Antibody Fv designs against FrhD

The target is the coenzyme F420 hydrogenase delta subunit (FrhD) of Methanocaldococcus jannaschii: MNETMKAEIESQDDELFDLTPSYLKKEIMVLACGNILFADDGFSVHVIEKLNKILTDKEKQKIALVDAGAGAPQQVLTLIDENSKTKKIIVVDVIDWGIKPGEIKIIEKDELPNPKYHRLDSHDWPLAPLLREVAEKYNIEVKVVGCQAKYISEPDVYIGLSEEVEKAVDKAVEIILRELRGD

The starting Fv is: VH: QVQLVQSGAEVKKPGASVKVSCKASGYTFTYYYMHWVRQAPGQGLEWMGDINPRSGGTNYDEKFQGRVTMTRDTSISTAYMELSRLRSDDTAVYYCARGYYRLWPGYMDVWGQGTTVTVSS VL: DIQMTQSPSFLSASVGDRVTITCRASQGISSYLAWYQQKPEKAPKRLIYAASSLQSGVPSRFSGSGSGTEFTLTISSLQPEDFATYYCQQWNSYPYTFGQGTKLEIK

In silico complex, binder last:
Amino acid sequence: MNETMKAEIESQDDELFDLTPSYLKKEIMVLACGNILFADDGFSVHVIEKLNKILTDKEKQKIALVDAGAGAPQQVLTLIDENSKTKKIIVVDVIDWGIKPGEIKIIEKDELPNPKYHRLDSHDWPLAPLLREVAEKYNIEVKVVGCQAKYISEPDVYIGLSEEVEKAVDKAVEIILRELRGD
Amino acid sequence: QVQLVQSGAEVKKPGASVKVSCKASGYTFTYYYMHWVRQAPGQGLEWMGDINPRSGGTNYDEKFQGRVTMTRDTSISTAYMELSRLRSDDTAVYYCARGYYRLWPGYMDVWGQGTTVTVSS
Amino acid sequence: DIQMTQSPSFLSASVGDRVTITCRASQGISSYLAWYQQKPEKAPKRLIYAASSLQSGVPSRFSGSGSGTEFTLTISSLQPEDFATYYCQQWNSYPYTFGQGTKLEIK
């Protein structure tokens, strides 16, 4: 559990017996997928770290920055229900589409796989069809900001991004800020 | 360099089983689904199933359910496909191919060299 | 299961020609379609992912278009190394399925 998620939970501790995660009490979730310990897999964490420094305290009342790193992002999504305040999810992750390292692709909700056609008897759902199912069930806006990775070091620990992916962090932050601020 | 190296050709009799290996190198094995695709002589490509190497979870095409088992050993970055109760129409080249797992494992960017399995009496 | 139908199944063309291969899905697959090239006795090679995105290192004479149920692969000026069999593949939903292939031969 990273420091951002712990801080969000601690701000909600005043409520007696309310165990709802604080990120579900905010209208916008920026969900970072990947692990800072494994080179380019840390792309999304660097993005939300920069967003955390740029967003005002007022904006953070509406926007949850969630690091799903060591906890599977599927677990974050499965906690969403009809009582959650979530209206928009921006997923930030690396992709491997065989394009130029550092290139960013934007994927909209209707471009995600249809979960109806992905229903096999498997308990191991890929993230994209789960994201679409949750978004459609609860009428949530979705945008995926994916960056083509060059190098992922897992299982070896290496903190740091390739040059190409490092340059993409600022571009991703700019794209996300425009989305968050209505530009 | 990303590479998938498969085990050698096999000749089997009907009713036997075959187990094909696919050793991965040059990338993080657990970040990519491993797909198995076969191609009968003179025919097109046929997806058999895949495995998530992190969890071990599998998805099989219905026509192979009950005969196919896909496994992996993460300590040696190797995936396996076993097909049992072989028939002459299982004669094919069997390929492993990887696809990125976190969003979805759908397309296959790197393929093994193929393993020829011949089933004859 | 989503059936993928390619047209034509066989194509004879000359070096320098513009060729177009089509792929039709039996159900909507958004843009989740890949194109592969396979030469005799070789593994397939990915050319295009997500209908229109060209793989790094693939010559720019290759292009893809389409969404939903109708997709095309175009080679703008055919080269000798382009004579191969081409497959489309949907990756929208399980089971993943391939088109039957288009064999492109030199005239």

The site combines acidic residues (Asp41, Asp93, Asp96, Glu154) with nonpolar ones such as Trp97, Leu127 and Ala128, and includes a loop region from Leu112 to Pro126. Numbering is sequential along each chain. Antibody residues are marked VH or VL, and unmarked residues are the target's. All structures and outcomes here are computed, and none rests on a binding measurement. Each design is made from, and compared with, the best so far, called the reference.

The first design, VH P105M with VL S93D, is predicted to be neutral, so the starting Fv remains the reference. The methionine rests on Pro126 as the proline does. VL Asp93 trades packing on Tyr117 for packing on Pro115 and Lys116, and hydrogen bonds to the backbone of Lys116 and Tyr117. Losses elsewhere, including the salt bridge from VH Arg98 to Asp96, may offset this.

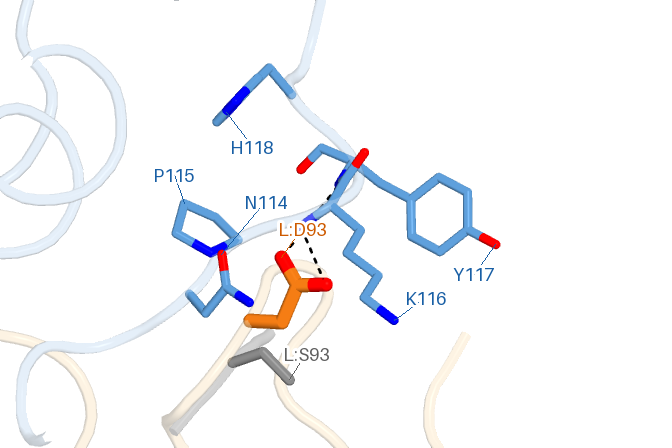
VL S93D beside target Asn114 to His118, with the old side chain gray, the new one orange and the target blue. In every panel, a dashed line is a polar contact in that particular model; the text counts only contacts that most of the models share.

VH T58E with VH R102D is predicted to be strongly deleterious and is dropped. In the reference, VH Thr58 has no stable contact, while VH Arg102 in CDR-H3 forms salt bridges with Asp41 and Asp93. The mutant cannot be placed reliably on the target. Repulsion from a new carboxylate facing those aspartates is a likely cause, though the mutations are not tested separately.

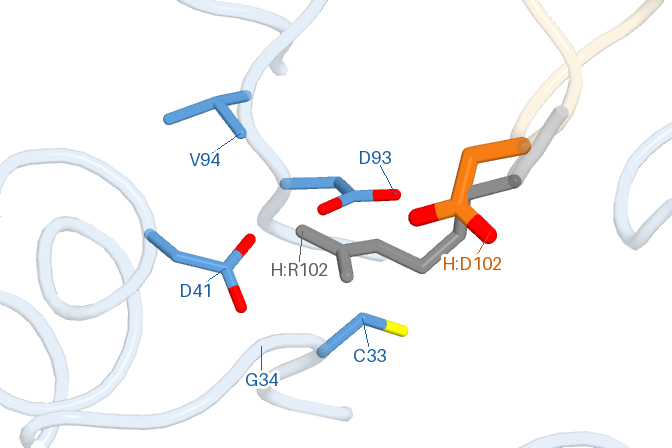
VH R102D with target Cys33, Asp41 and Asp93.

Pairing VH P105S with VL A50D is predicted to be beneficial, and this becomes the reference. The local contacts do not explain why: packing on Pro126 and Trp97, respectively, fades to a graze. Elsewhere, VH Tyr33 and VL Asn92 gain hydrogen bonds to the backbone of Asp124 and Asn114, while VH Tyr100 lets go of Val94 and Ile95. Removing the rigid proline may let CDR-H3 settle differently, but the neutral methionine design suggests that removal alone is not enough.

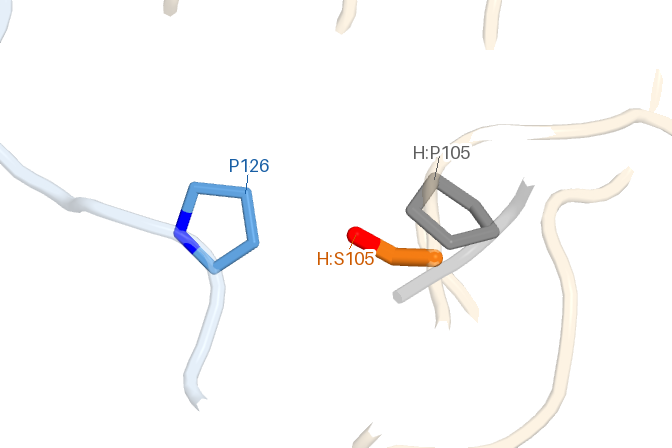
VH P105S next to target Pro126.

For VH L103W with VL N92Y the prediction is neutral, and neither is kept. The tryptophan retains the leucine's packing on Asp93 and Leu127, reaches Val91 and hydrogen bonds to Asp93. VL Tyr92 lies against Pro113 and Asn114 but lacks the asparagine's hydrogen bond. The Fv shifts and VH Tyr31 loses its bond to Asp41, so the extra bulk seems to rearrange the interface without improving it.

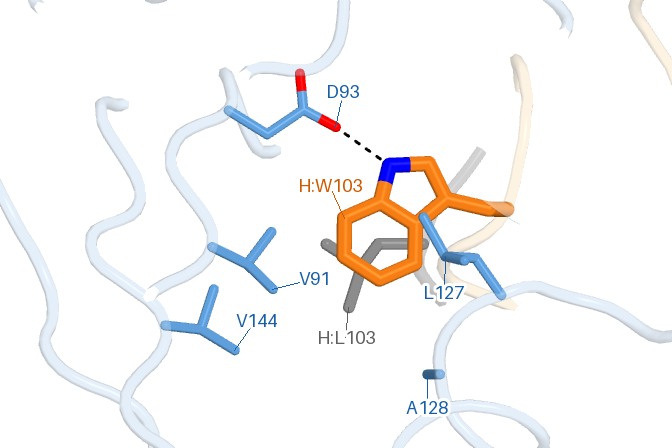
VH L103W among target Val91, Asp93, Leu127, Ala128 and Val144.

VH R102M with VL P95T is predicted to be strongly deleterious, leaving the reference in place. VL Pro95 only brushes Lys116 and His118, whereas VH Arg102 lies against Cys33 and pairs with Asp41 and Asp93. No dependable binding mode emerges for the mutant. Methionine is long but uncharged, which suggests that this acidic spot needs the positive charge, although losing the CDR-L3 proline could also matter.

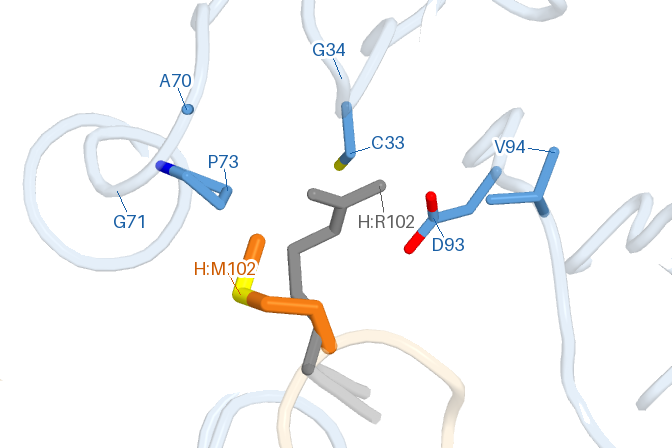
VH R102M with target Cys33, Pro73 and Asp93.

The combination of VL S31K and VL D50A is predicted to be beneficial and is carried forward. The restored alanine sits against Trp97, which the aspartate hardly meets, and a methyl group plausibly suits the indole better than a carboxylate. Neither serine nor lysine at VL 31 has a lasting contact, but a contribution from the added charge cannot be excluded. VH Arg102 also gains packing on Pro73.

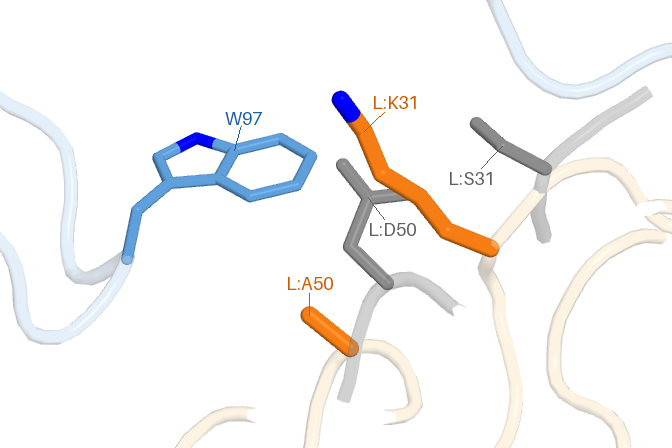
VL D50A and VL S31K with target Trp97.

Together, VL K31F, S53W and S93K are predicted to be strongly deleterious, and all are discarded. In the reference, VL Ser53 hydrogen bonds to the Trp97 backbone, VL Ser93 skims Asn114 and Lys116, and VL Lys31 is unengaged. Tryptophan at VL 53 removes the hydroxyl and may crowd the target, but the modelled complex is too uncertain to show this.

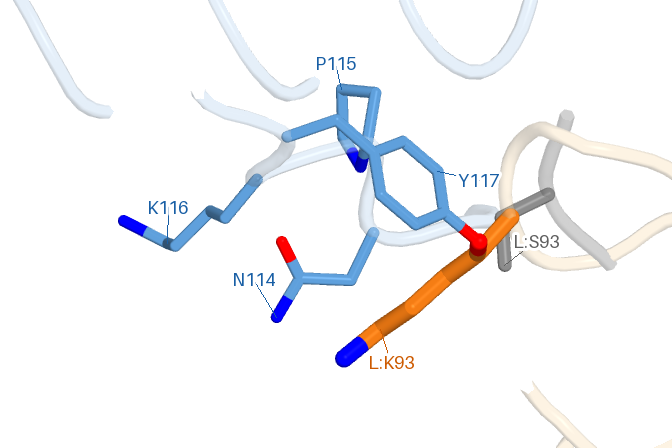
VL S93K beside target Asn114 to Tyr117.

VH N59R, VH S105V and VL S53W also give a strongly deleterious prediction, and the reference stands. The residues replaced supply a hydrogen bond to Trp125, packing on Pro126 and the bond to the Trp97 backbone, respectively. The new contacts cannot be read because the Fv finds no convincing position. Sharing VL S53W with the previous design makes that mutation a suspect without isolating it.

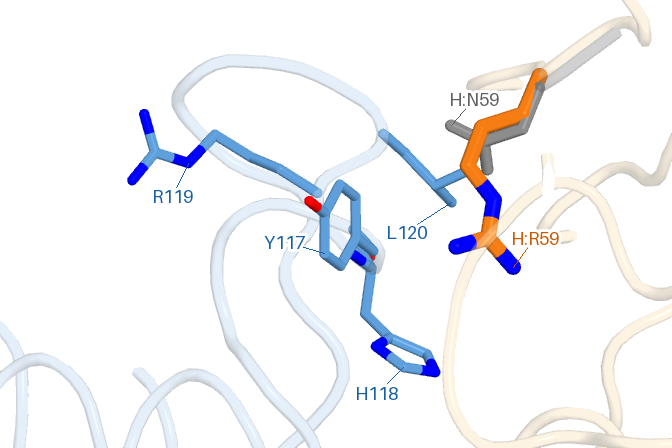
VH N59R near target Tyr117 to Leu120, with the old binder laid onto the new pose.

A design with VH G57S, VL K31S and VL S93D is predicted to be deleterious and is set aside. VH Ser57 packs on Asp124, which the glycine only grazes, and VL Asp93 engages Pro115 and the Lys116 backbone. VL 31 still has no steady partner. These contacts do not account for the decline, though the separation of VH Leu103 from Val144 may contribute.

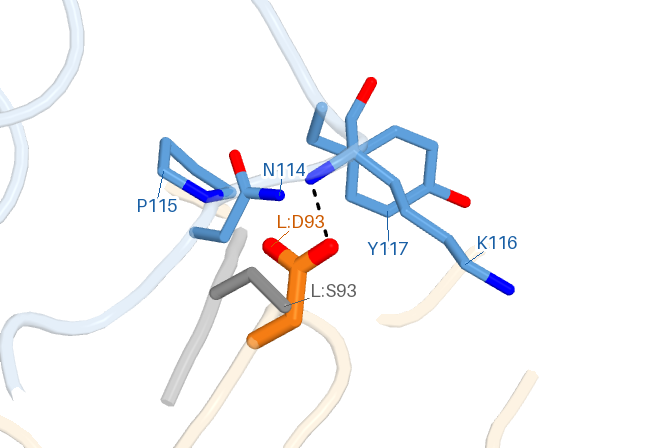
VL S93D with target Asn114, Pro115, Lys116 and Tyr117.

VH Y33W, VH N52Y and VL K31S are jointly predicted to be beneficial, giving a new reference. VH Tyr33 packs on Asp124 and Pro126 and hydrogen bonds to the backbone there. Tryptophan gives up those bonds and spreads across Asp124, Trp125 and Pro126, so a broader ring may fit this loop better. VH 52 moves from a faint contact with Asp124 to one with Gln74, and VL Ser31 just reaches Trp97.

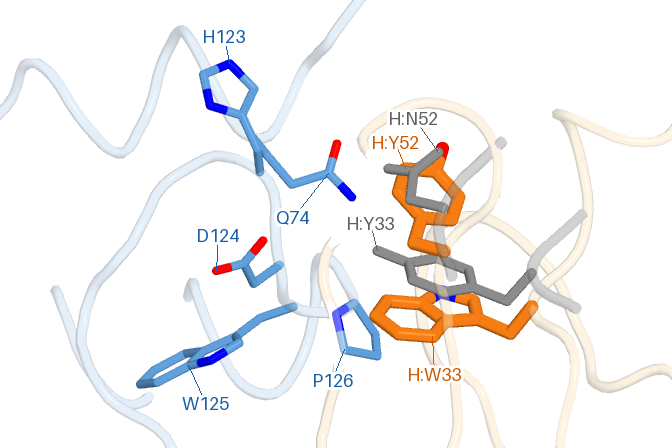
VH Y33W and VH N52Y with target Gln74 and His123 to Pro126.

On its own, VH T28I is predicted to be neutral and is not adopted. Isoleucine loses the threonine's side-chain hydrogen bond to Glu154, keeps the backbone one, and adds packing on Phe38 and Pro155. The polar and nonpolar contacts appear to trade about evenly.

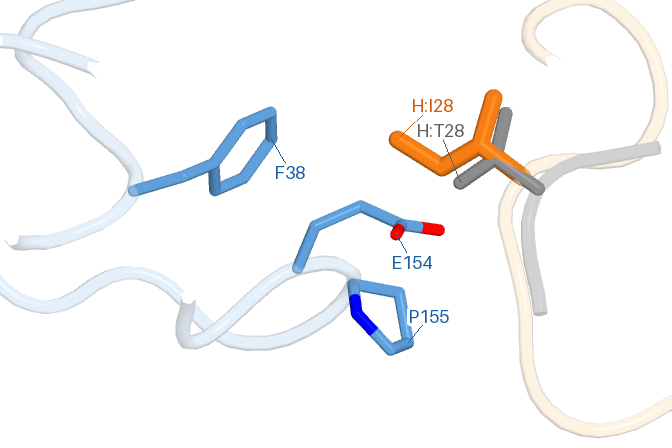
VH T28I among target Phe38, Glu154 and Pro155.

The reversion VH Y52N is predicted to be neutral, so the reference keeps its tyrosine. A marginal contact with Gln74 gives way to an equally marginal one with His123. The earlier gain therefore does not seem to need VH Tyr52. VH Y33W is its likelier source, although it is never separated from VL K31S.

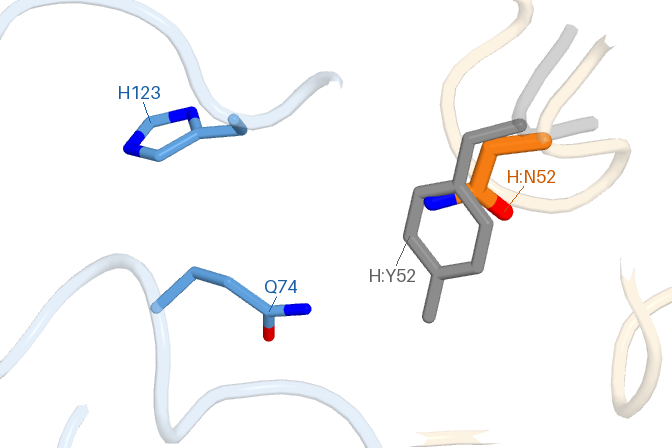
VH Y52N with target Gln74 and His123.

With VH Y107H the prediction is again neutral, and the reference is unchanged. The tyrosine hydrogen bonds to the Asp96 backbone, while histidine makes no persistent contact. That bond may be dispensable, or offset by gains such as VH Tyr100 against Ile95 and VH Tyr101 against Ile152.

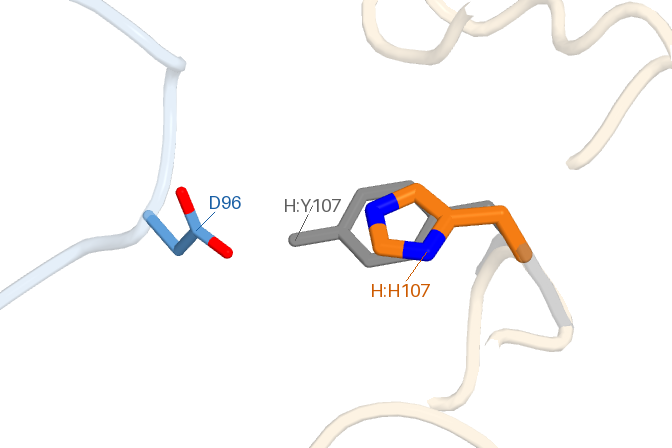
VH Y107H near target Asp96.

VH Y52N with VH M108F is predicted to be neutral and is not retained. Here the asparagine packs against Asp124 and hydrogen bonds to it, replacing the tyrosine's light touch on Gln74. Neither residue at VH 108 engages the target steadily. VH Leu103 again leaves Val144, so that loss need not be harmful in itself.

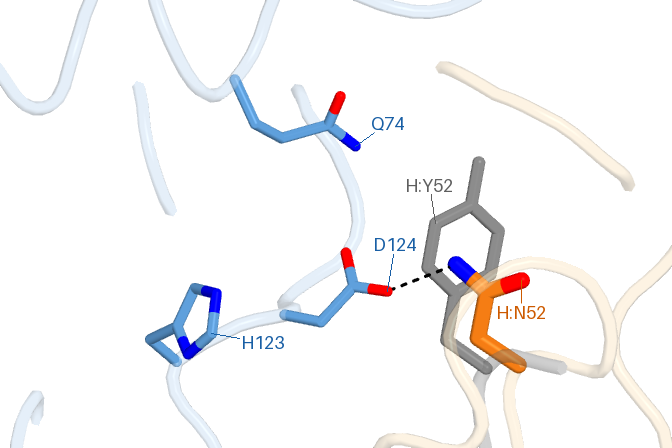
VH Y52N with target Gln74, His123 and Asp124.

The best design overall differs from the start by VH Y33W, N52Y and P105S, with VL back at its original sequence. Together these mutations are predicted to be strongly beneficial, and the interface is modelled with confidence. Its sequence is: VH: QVQLVQSGAEVKKPGASVKVSCKASGYTFTYYWMHWVRQAPGQGLEWMGDIYPRSGGTNYDEKFQGRVTMTRDTSISTAYMELSRLRSDDTAVYYCARGYYRLWSGYMDVWGQGTTVTVSS VL: DIQMTQSPSFLSASVGDRVTITCRASQGISSYLAWYQQKPEKAPKRLIYAASSLQSGVPSRFSGSGSGTEFTLTISSLQPEDFATYYCQQWNSYPYTFGQGTKLEIK

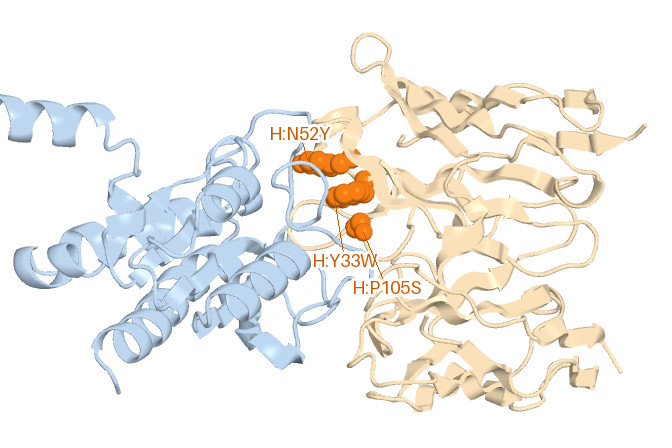
The final complex, with the target pale blue, the Fv pale orange and the side chains that differ from the start as orange spheres.

The predictions favor an interface built around CDR-H3, with a positively charged arginine at VH 102 pairing with Asp41 and Asp93. Beside it sit hydrophobic side chains: VH Leu103 against Leu127, Ala128 and Val144, and VH Trp104 against Trp97 and Ile107. The favored designs also have a broad aromatic ring at VH 33 over Asp124 to Pro126, serine at VH 105, and small residues around Trp97, namely VL Ala50 and the hydrogen-bonding VL Ser53. VH 28, 52 and 107 tolerate the alternatives tried. The predictions argue against an acidic or uncharged residue at VH 102 and a bulky one at VL 53, though these warnings, like most of the preferences, are inferred from combined mutations. Added contacts at the edge of the site, such as those of VL Asp93, do not by themselves signal better predicted binding.